Biochemist: How does a minibinder grip a surface where greasy side chains lie among charges of both signs? That is the problem on this cysteine dioxygenase from flowering plants (Mesangiospermae).

The target sequence is MKVEASNGEEGKRVGAKRNGERLVRKQGCSRRTRRRVHAASTAIQRLFVACKSVFKGPGTVPEPADVEMLKLLLDKMRPEDVGLSTDILFFKSKSSSSGTPRITYATIHKCDNFSMCIFFLPPTAVIPLHNHPEMTVFSKLLLGSMHIKSYDWIDPDKSSISASSAKMRPAKLVVDSDFTAPCNTSILYPTTGGNIHTFTAITPCAVLDVLGPPYSKEDNRDITYYRDHPYTKYLDDATDQSGEEKHDLGWLEEIDISKDLEMDGVKYLGPPVIDG

The starting binder is EYEYPEPLDIEENDLDFIEDPDYSRDDLIEDLRELDKEVKGSDIKDKDEKKSARLFINSLIDKLEDMDADDEEQFEQLLYLYKELREILAEMQ

This is the structural model for those sequences.
Amino acid sequence: MKVEASNGEEGKRVGAKRNGERLVRKQGCSRRTRRRVHAASTAIQRLFVACKSVFKGPGTVPEPADVEMLKLLLDKMRPEDVGLSTDILFFKSKSSSSGTPRITYATIHKCDNFSMCIFFLPPTAVIPLHNHPEMTVFSKLLLGSMHIKSYDWIDPDKSSISASSAKMRPAKLVVDSDFTAPCNTSILYPTTGGNIHTFTAITPCAVLDVLGPPYSKEDNRDITYYRDHPYTKYLDDATDQSGEEKHDLGWLEEIDISKDLEMDGVKYLGPPVIDG
Amino acid sequence: EYEYPEPLDIEENDLDFIEDPDYSRDDLIEDLRELDKEVKGSDIKDKDEKKSARLFINSLIDKLEDMDADDEEQFEQLLYLYKELREILAEMQ
Repeated sequence: MKVEASNGEEGKRVGAKRNGERLVRKQGCSRRTRRRVHAASTAIQRLFVACKSVFKGPGTVPEPADVEMLKLLLDKMRPEDVGLSTDILFFKSKSSSSGTPRITYATIHKCDNFSMCIFFLPPTAVIPLHNHPEMTVFSKLLLGSMHIKSYDWIDPDKSSISASSAKMRPAKLVVDSDFTAPCNTSILYPTTGGNIHTFTAITPCAVLDVLGPPYSKEDNRDITYYRDHPYTKYLDDATDQSGEEKHDLGWLEEIDISKDLEMDGVKYLGPPVIDG
Repeated sequence: EYEYPEPLDIEENDLDFIEDPDYSRDDLIEDLRELDKEVKGSDIKDKDEKKSARLFINSLIDKLEDMDADDEEQFEQLLYLYKELREILAEMQ
């Protein structure tokens, strides 16, 4: 419960202001019945409404003000808002199989402009290093602790790679840290914010991802997986160049992980999203 | 100092007017602009939260100004987001 009852009273209804500045409703008669705005809407439904107004499809990046709206909505999201609790069976019953921790995901909603999805990571599970081409991604850690490492391309405008073994591309390290819920929503963009990232669960974790546009092979926004080679470890041009502590670089090697990474889709069991 | 910034005072239950069928898009825009002034002059201590809240307010104003004037469904959706914004602001105190 918040308390602050400042005597300022601006929070008090603008009723007086509405009375003093109320304009005659220019077209009010078109709304015969009481407006359907009711308290029953859920936090996930409001997030969905915001996503529809924010993500405009391929080739677009949300406006800065829209990014802050989504960030504030996501920062308030709690596990129960998506039907999770600390006792949720997803973490307790699905991590056992034959020794390899299995990641599961539940799609809340997906359309041409954006997707909303929850990933469930048992301890030690890894979402391997991967990119988000021309995408903006909001990630909220709802439960647990994980390690996040992320990079951005040093030359984002140059997608071409020279050499014949040119599955290597230089990148700068952006994040290499542990995160524990509750924490702020992280945001990556097409060229900044740690567009290429990997998650390693320390405890059982749940991550709510809102992203757009979705991956699309037809639109050349397919996912690519990488293995990183820290700069000082991979190659010794040994020259520190800047000569300072700015040597957090890595060569990212494209890898084919299709047989090594399996994620199981499960049905979303939280409060539904209603489109319409 | 203490005299200049005023405490932000957002009441959670003062949203009853939102169900008023005479409450219009222009009314909401005006209320949002006034809310922005209140947030700007408030004593919210976390400067990043204050900035984020003001950007949220501006996002809603922009969407209201860009919407089709007779799109009642979109107006109701933006009213839901306005309600959430006020609840968020009440928590920032």

Structural biologist: It has to cover the nonpolar groups without stranding the charges. Every structure and effect here is computed, and none has been confirmed by experiment.

Biochemist: What happens with aspartate in place of the binder's Glu19 and glycine in place of its Leu55?

Structural biologist: Predicted affinity rises sharply, and this candidate becomes the parent sequence. Position 19, in helix 1, switches its salt bridge from target Arg34 to Arg36. In helix 3, Leu55 rests against target Ala65 and Glu68, which glycine only grazes. The binder shifts, bringing its Glu49, Lys51 and Pro21 to target Lys76, Glu68 and Lys26, respectively. Removing bulk may let the helix settle, but neither replacement is tested alone.

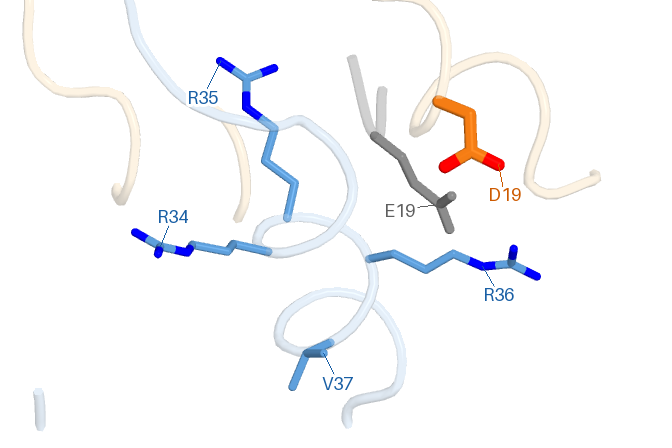
Aspartate (orange) in place of Glu19 (gray), with target Arg34 to Val37 in blue. Here and below, any dashes link polar atoms that lie close in one sampled model; the description keeps to bonds found in a majority of the models.

Biochemist: And histidine in place of Lys63?

Structural biologist: Predicted binding is essentially unchanged, so the parent sequence stays. Lys63, in helix 3, forms a salt bridge with target Asp66 and hydrogen-bonds to the backbone of target Ser53. Histidine still touches Ser53 and hydrogen-bonds to Asp66, which may compensate.

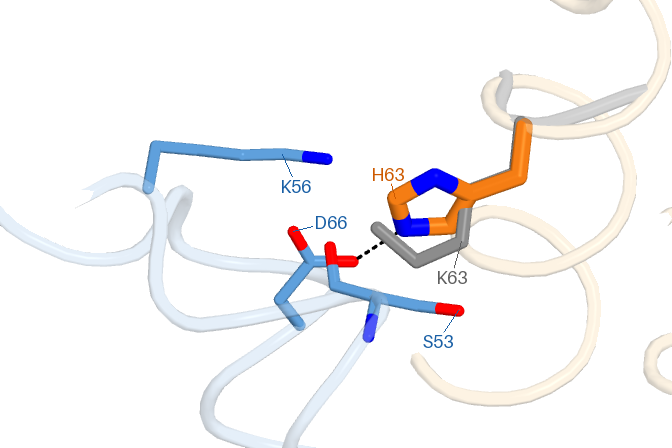
Histidine in place of Lys63, with target Ser53, Lys56 and Asp66.

Biochemist: What about threonine in place of Asp22, with valine in place of Asp27?

Structural biologist: The predicted effect is neutral, and neither is kept. Loop position 22 gives up contacts with target Arg22 and Leu23, while Val27 in helix 2 finds target Ala16, perhaps an even trade.

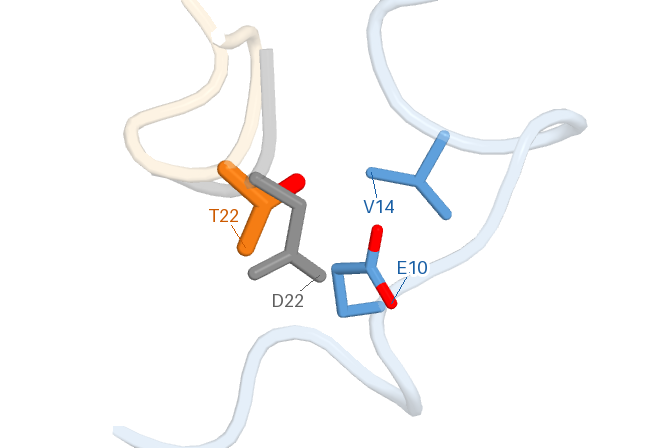
Threonine in place of Asp22, with target Glu10 and Val14.

Biochemist: Methionine in place of Leu60, and leucine in place of Lys63?

Structural biologist: Predicted affinity falls steeply, and the candidate cannot be placed reliably on the target. In the parent sequence, Leu60 only brushes target Met69. Leucine at 63 cannot supply lysine's polar bonds to target Ser53 and Asp66, a plausible cause, though the methionine may contribute.

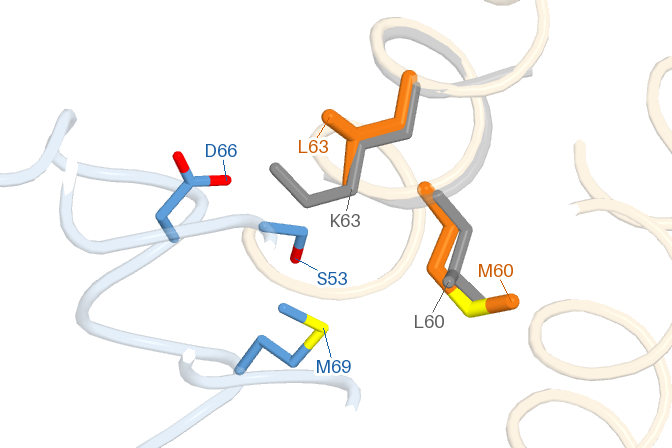
Methionine in place of Leu60 and leucine in place of Lys63, overlaid on the parent sequence's pose, with target Ser53, Asp66 and Met69.

Biochemist: How about lysine in place of Gly55, plus methionine in place of Leu81?

Structural biologist: That pair is predicted to destabilize the complex greatly, leaving no trustworthy arrangement to inspect. Lysine may crowd target Ala65 and Glu68, or methionine may fit poorly where Leu81, in helix 4, meets target Arg46 and Ala50.

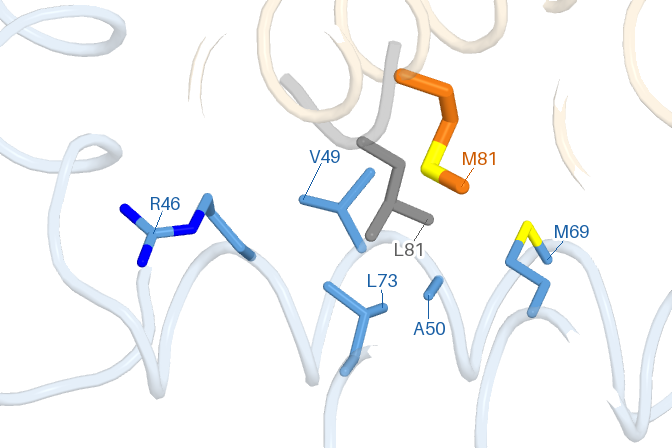
Methionine in place of Leu81, with target Arg46, Val49 and Ala50.

Biochemist: Serine in place of Glu72?

Structural biologist: Predicted affinity holds level, so glutamate stays. This helix 4 residue hardly reaches target Ser30, and serine has no lasting partner, so little seems at stake.

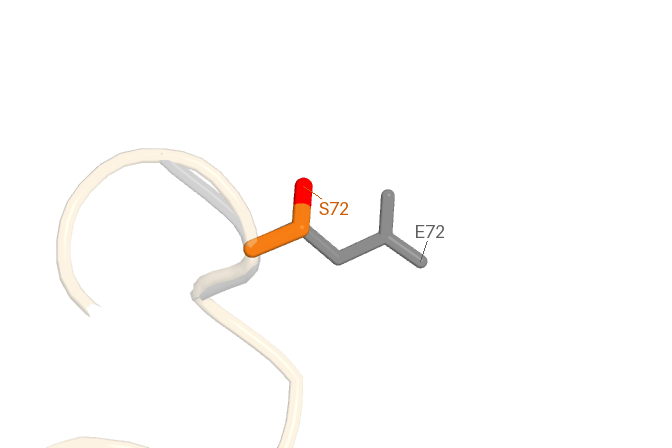
Serine in place of Glu72, with no target residue near enough to show.

Biochemist: What does tyrosine in place of Phe56 do?

Structural biologist: Predicted binding is reduced. Either ring reaches from helix 3 to target Met69, Leu72 and Leu73, but tyrosine brings a hydroxyl that is probably costly to bury in so nonpolar a patch. The binder also moves, and its Glu84 loses contact with target Leu73.

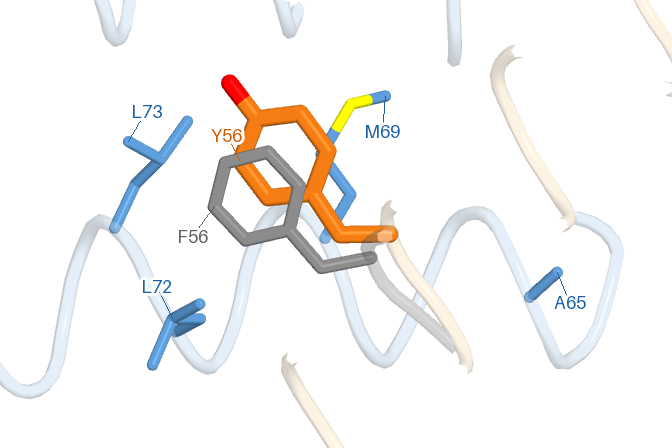
Tyrosine in place of Phe56, with target Met69, Leu72 and Leu73.

Biochemist: Glutamine in place of Glu6?

Structural biologist: The predicted effect is negligible, and the parent sequence stands. Neither side chain at this loop position steadily engages the target.

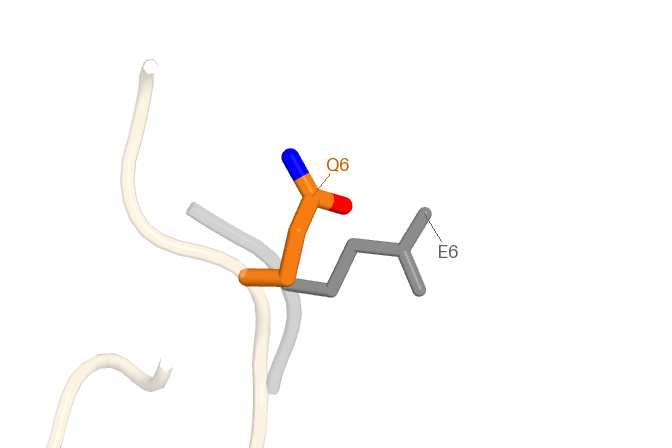
Glutamine in place of Glu6, with no target residue in drawing range.

Biochemist: And glutamate in place of Gln77?

Structural biologist: Predicted binding is improved, making this the new parent sequence. Like glutamine, glutamate at this helix 4 position lies against target Val49, but it adds a salt bridge to target Lys52. A complementary charge on nearly the same shape likely explains the gain. As the binder adjusts, its Tyr80 also reaches target Gln45 and Arg46, and its Phe17 meets target Arg18.

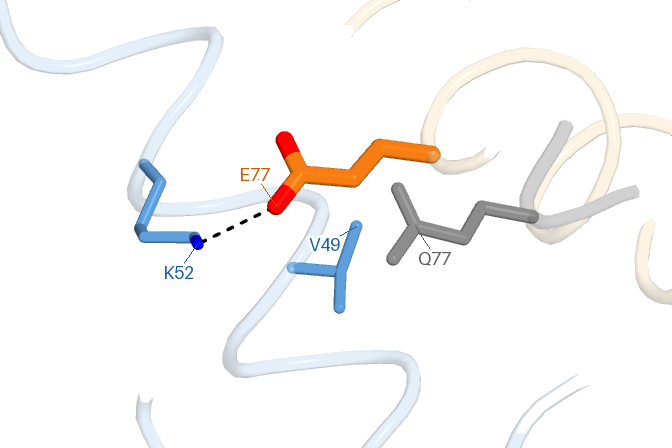
Glutamate in place of Gln77, with target Val49 and Lys52.

Biochemist: What of asparagine in place of Ser52, together with methionine in place of Asp70?

Structural biologist: The predicted effect is negative, so both are dropped. Ser52, in helix 3, hydrogen-bonds to target Glu68 and touches target Leu72. Asparagine touches both but lacks the bond. Loop position 70 has no stable contact either way, so the lost bond is the likelier cause, though it is not isolated.

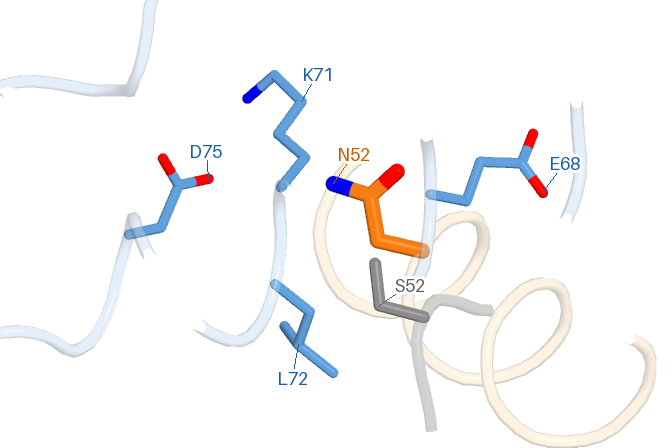
Asparagine in place of Ser52, with target Glu68, Lys71 and Leu72.

Biochemist: Aspartate in place of Tyr4, and asparagine in place of Asp22?

Structural biologist: Predicted binding is about the same, and neither carries forward. In this parent sequence both loop positions lack steady target partners, and the replacements find none.

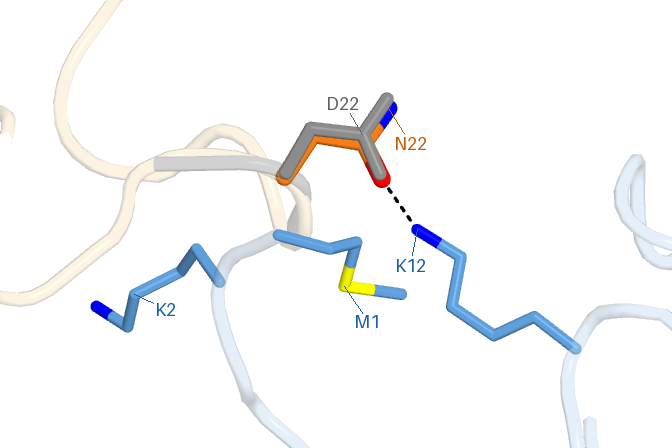
Asparagine in place of Asp22, with target Met1, Lys2 and Lys12.

Biochemist: How do aspartate in place of Glu49 and isoleucine in place of Met92 fare?

Structural biologist: Predicted affinity scarcely moves, so the parent sequence remains. Aspartate, in helix 3, keeps the salt bridge to target Lys76 but sits near the like charge of target Asp75. In helix 4, isoleucine loses methionine's contact with target Leu72 and just skims Lys76. The contacts don't explain why this costs nothing evident.

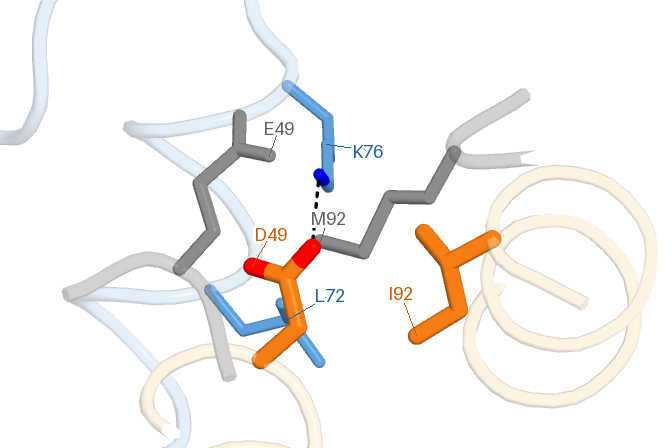
Aspartate in place of Glu49 and isoleucine in place of Met92, with target Leu72 and Lys76.

Biochemist: Phenylalanine in place of Tyr80?

Structural biologist: Predicted binding is effectively unchanged, and tyrosine stays. The hydrogen bond to the backbone of target Ala40 disappears, as do contacts with target His38 and Ser41. The ring still covers target Gln45, Arg46 and Val49, suggesting that it matters more than the hydroxyl.

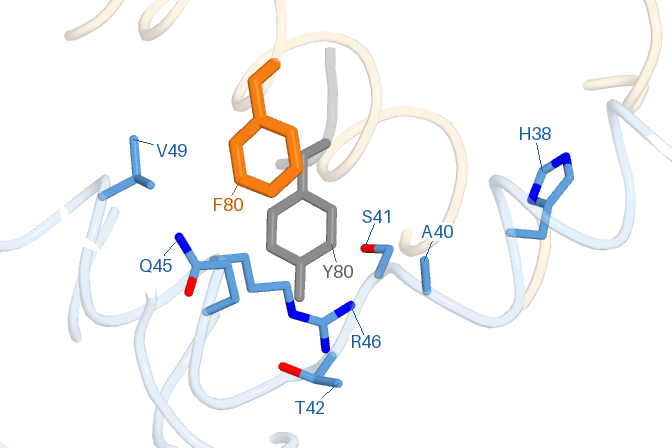
Phenylalanine in place of Tyr80, with target Ala40, Gln45, Arg46 and Val49.

Biochemist: And histidine in place of Lys63 combined with phenylalanine in place of Tyr80?

Structural biologist: Together, as separately, their predicted effect is neutral, and they are not adopted. Histidine trades the salt bridge with target Asp66 for a hydrogen bond, while phenylalanine keeps tyrosine's packing without the bond to target Ala40.

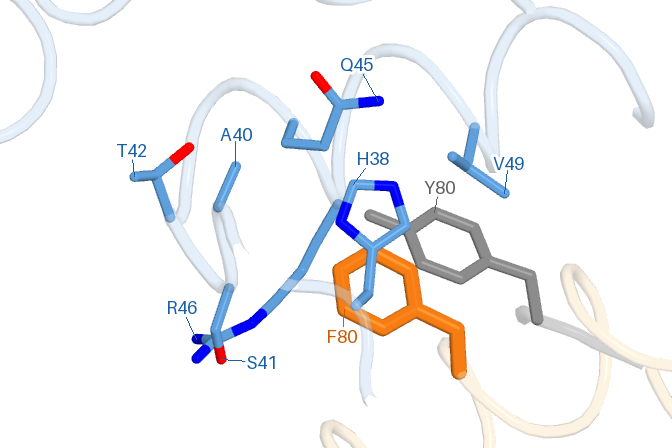
Phenylalanine in place of Tyr80 in the combined candidate, with target His38, Ser41, Gln45, Arg46 and Val49.

Biochemist: Which candidate comes out best overall?

Structural biologist: The one carrying Asp19, Gly55 and Glu77, whose predicted binding is far better than the starting binder's and whose interface is modelled with confidence.

Its sequence is EYEYPEPLDIEENDLDFIDDPDYSRDDLIEDLRELDKEVKGSDIKDKDEKKSARGFINSLIDKLEDMDADDEEQFEELLYLYKELREILAEMQ

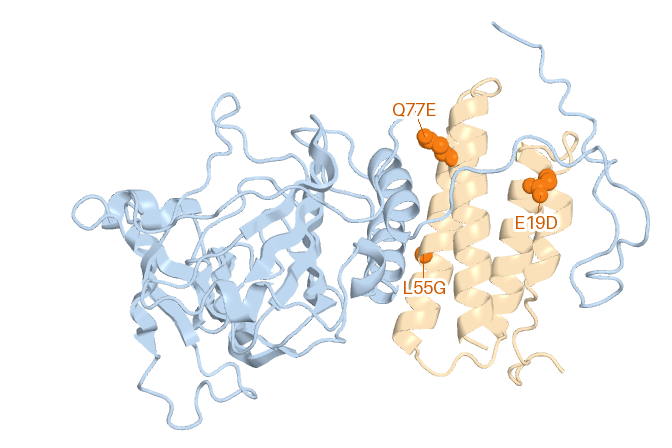
The whole final complex, with the target pale blue, the binder pale orange and side chains that differ from the start as orange spheres.

Biochemist: So what does this target want from a binder?

Structural biologist: The predictions favor a nonpolar center with polar partners around it, carried by binder helices 3 and 4. Phe56 covers target Met69, Leu72 and Leu73, Leu81 meets target Val49 and Ala50, and Ile88 meets target Leu72. Either tyrosine or phenylalanine serves at 80.

Around these, acidic side chains at binder positions 49, 77 and 84 pair with target Lys76, Lys52 and Arg46, with the most direct evidence at 77. Hydrogen-bond donors face the target's acids: Ser52 for Glu68, and Ser59 plus lysine or histidine at 63 for Asp66.

The predictions disfavor a hydroxyl on the ring at 56. More tentatively, because these replacements come in pairs, they argue against bulk at 55, a nonpolar residue at 63 and asparagine at 52.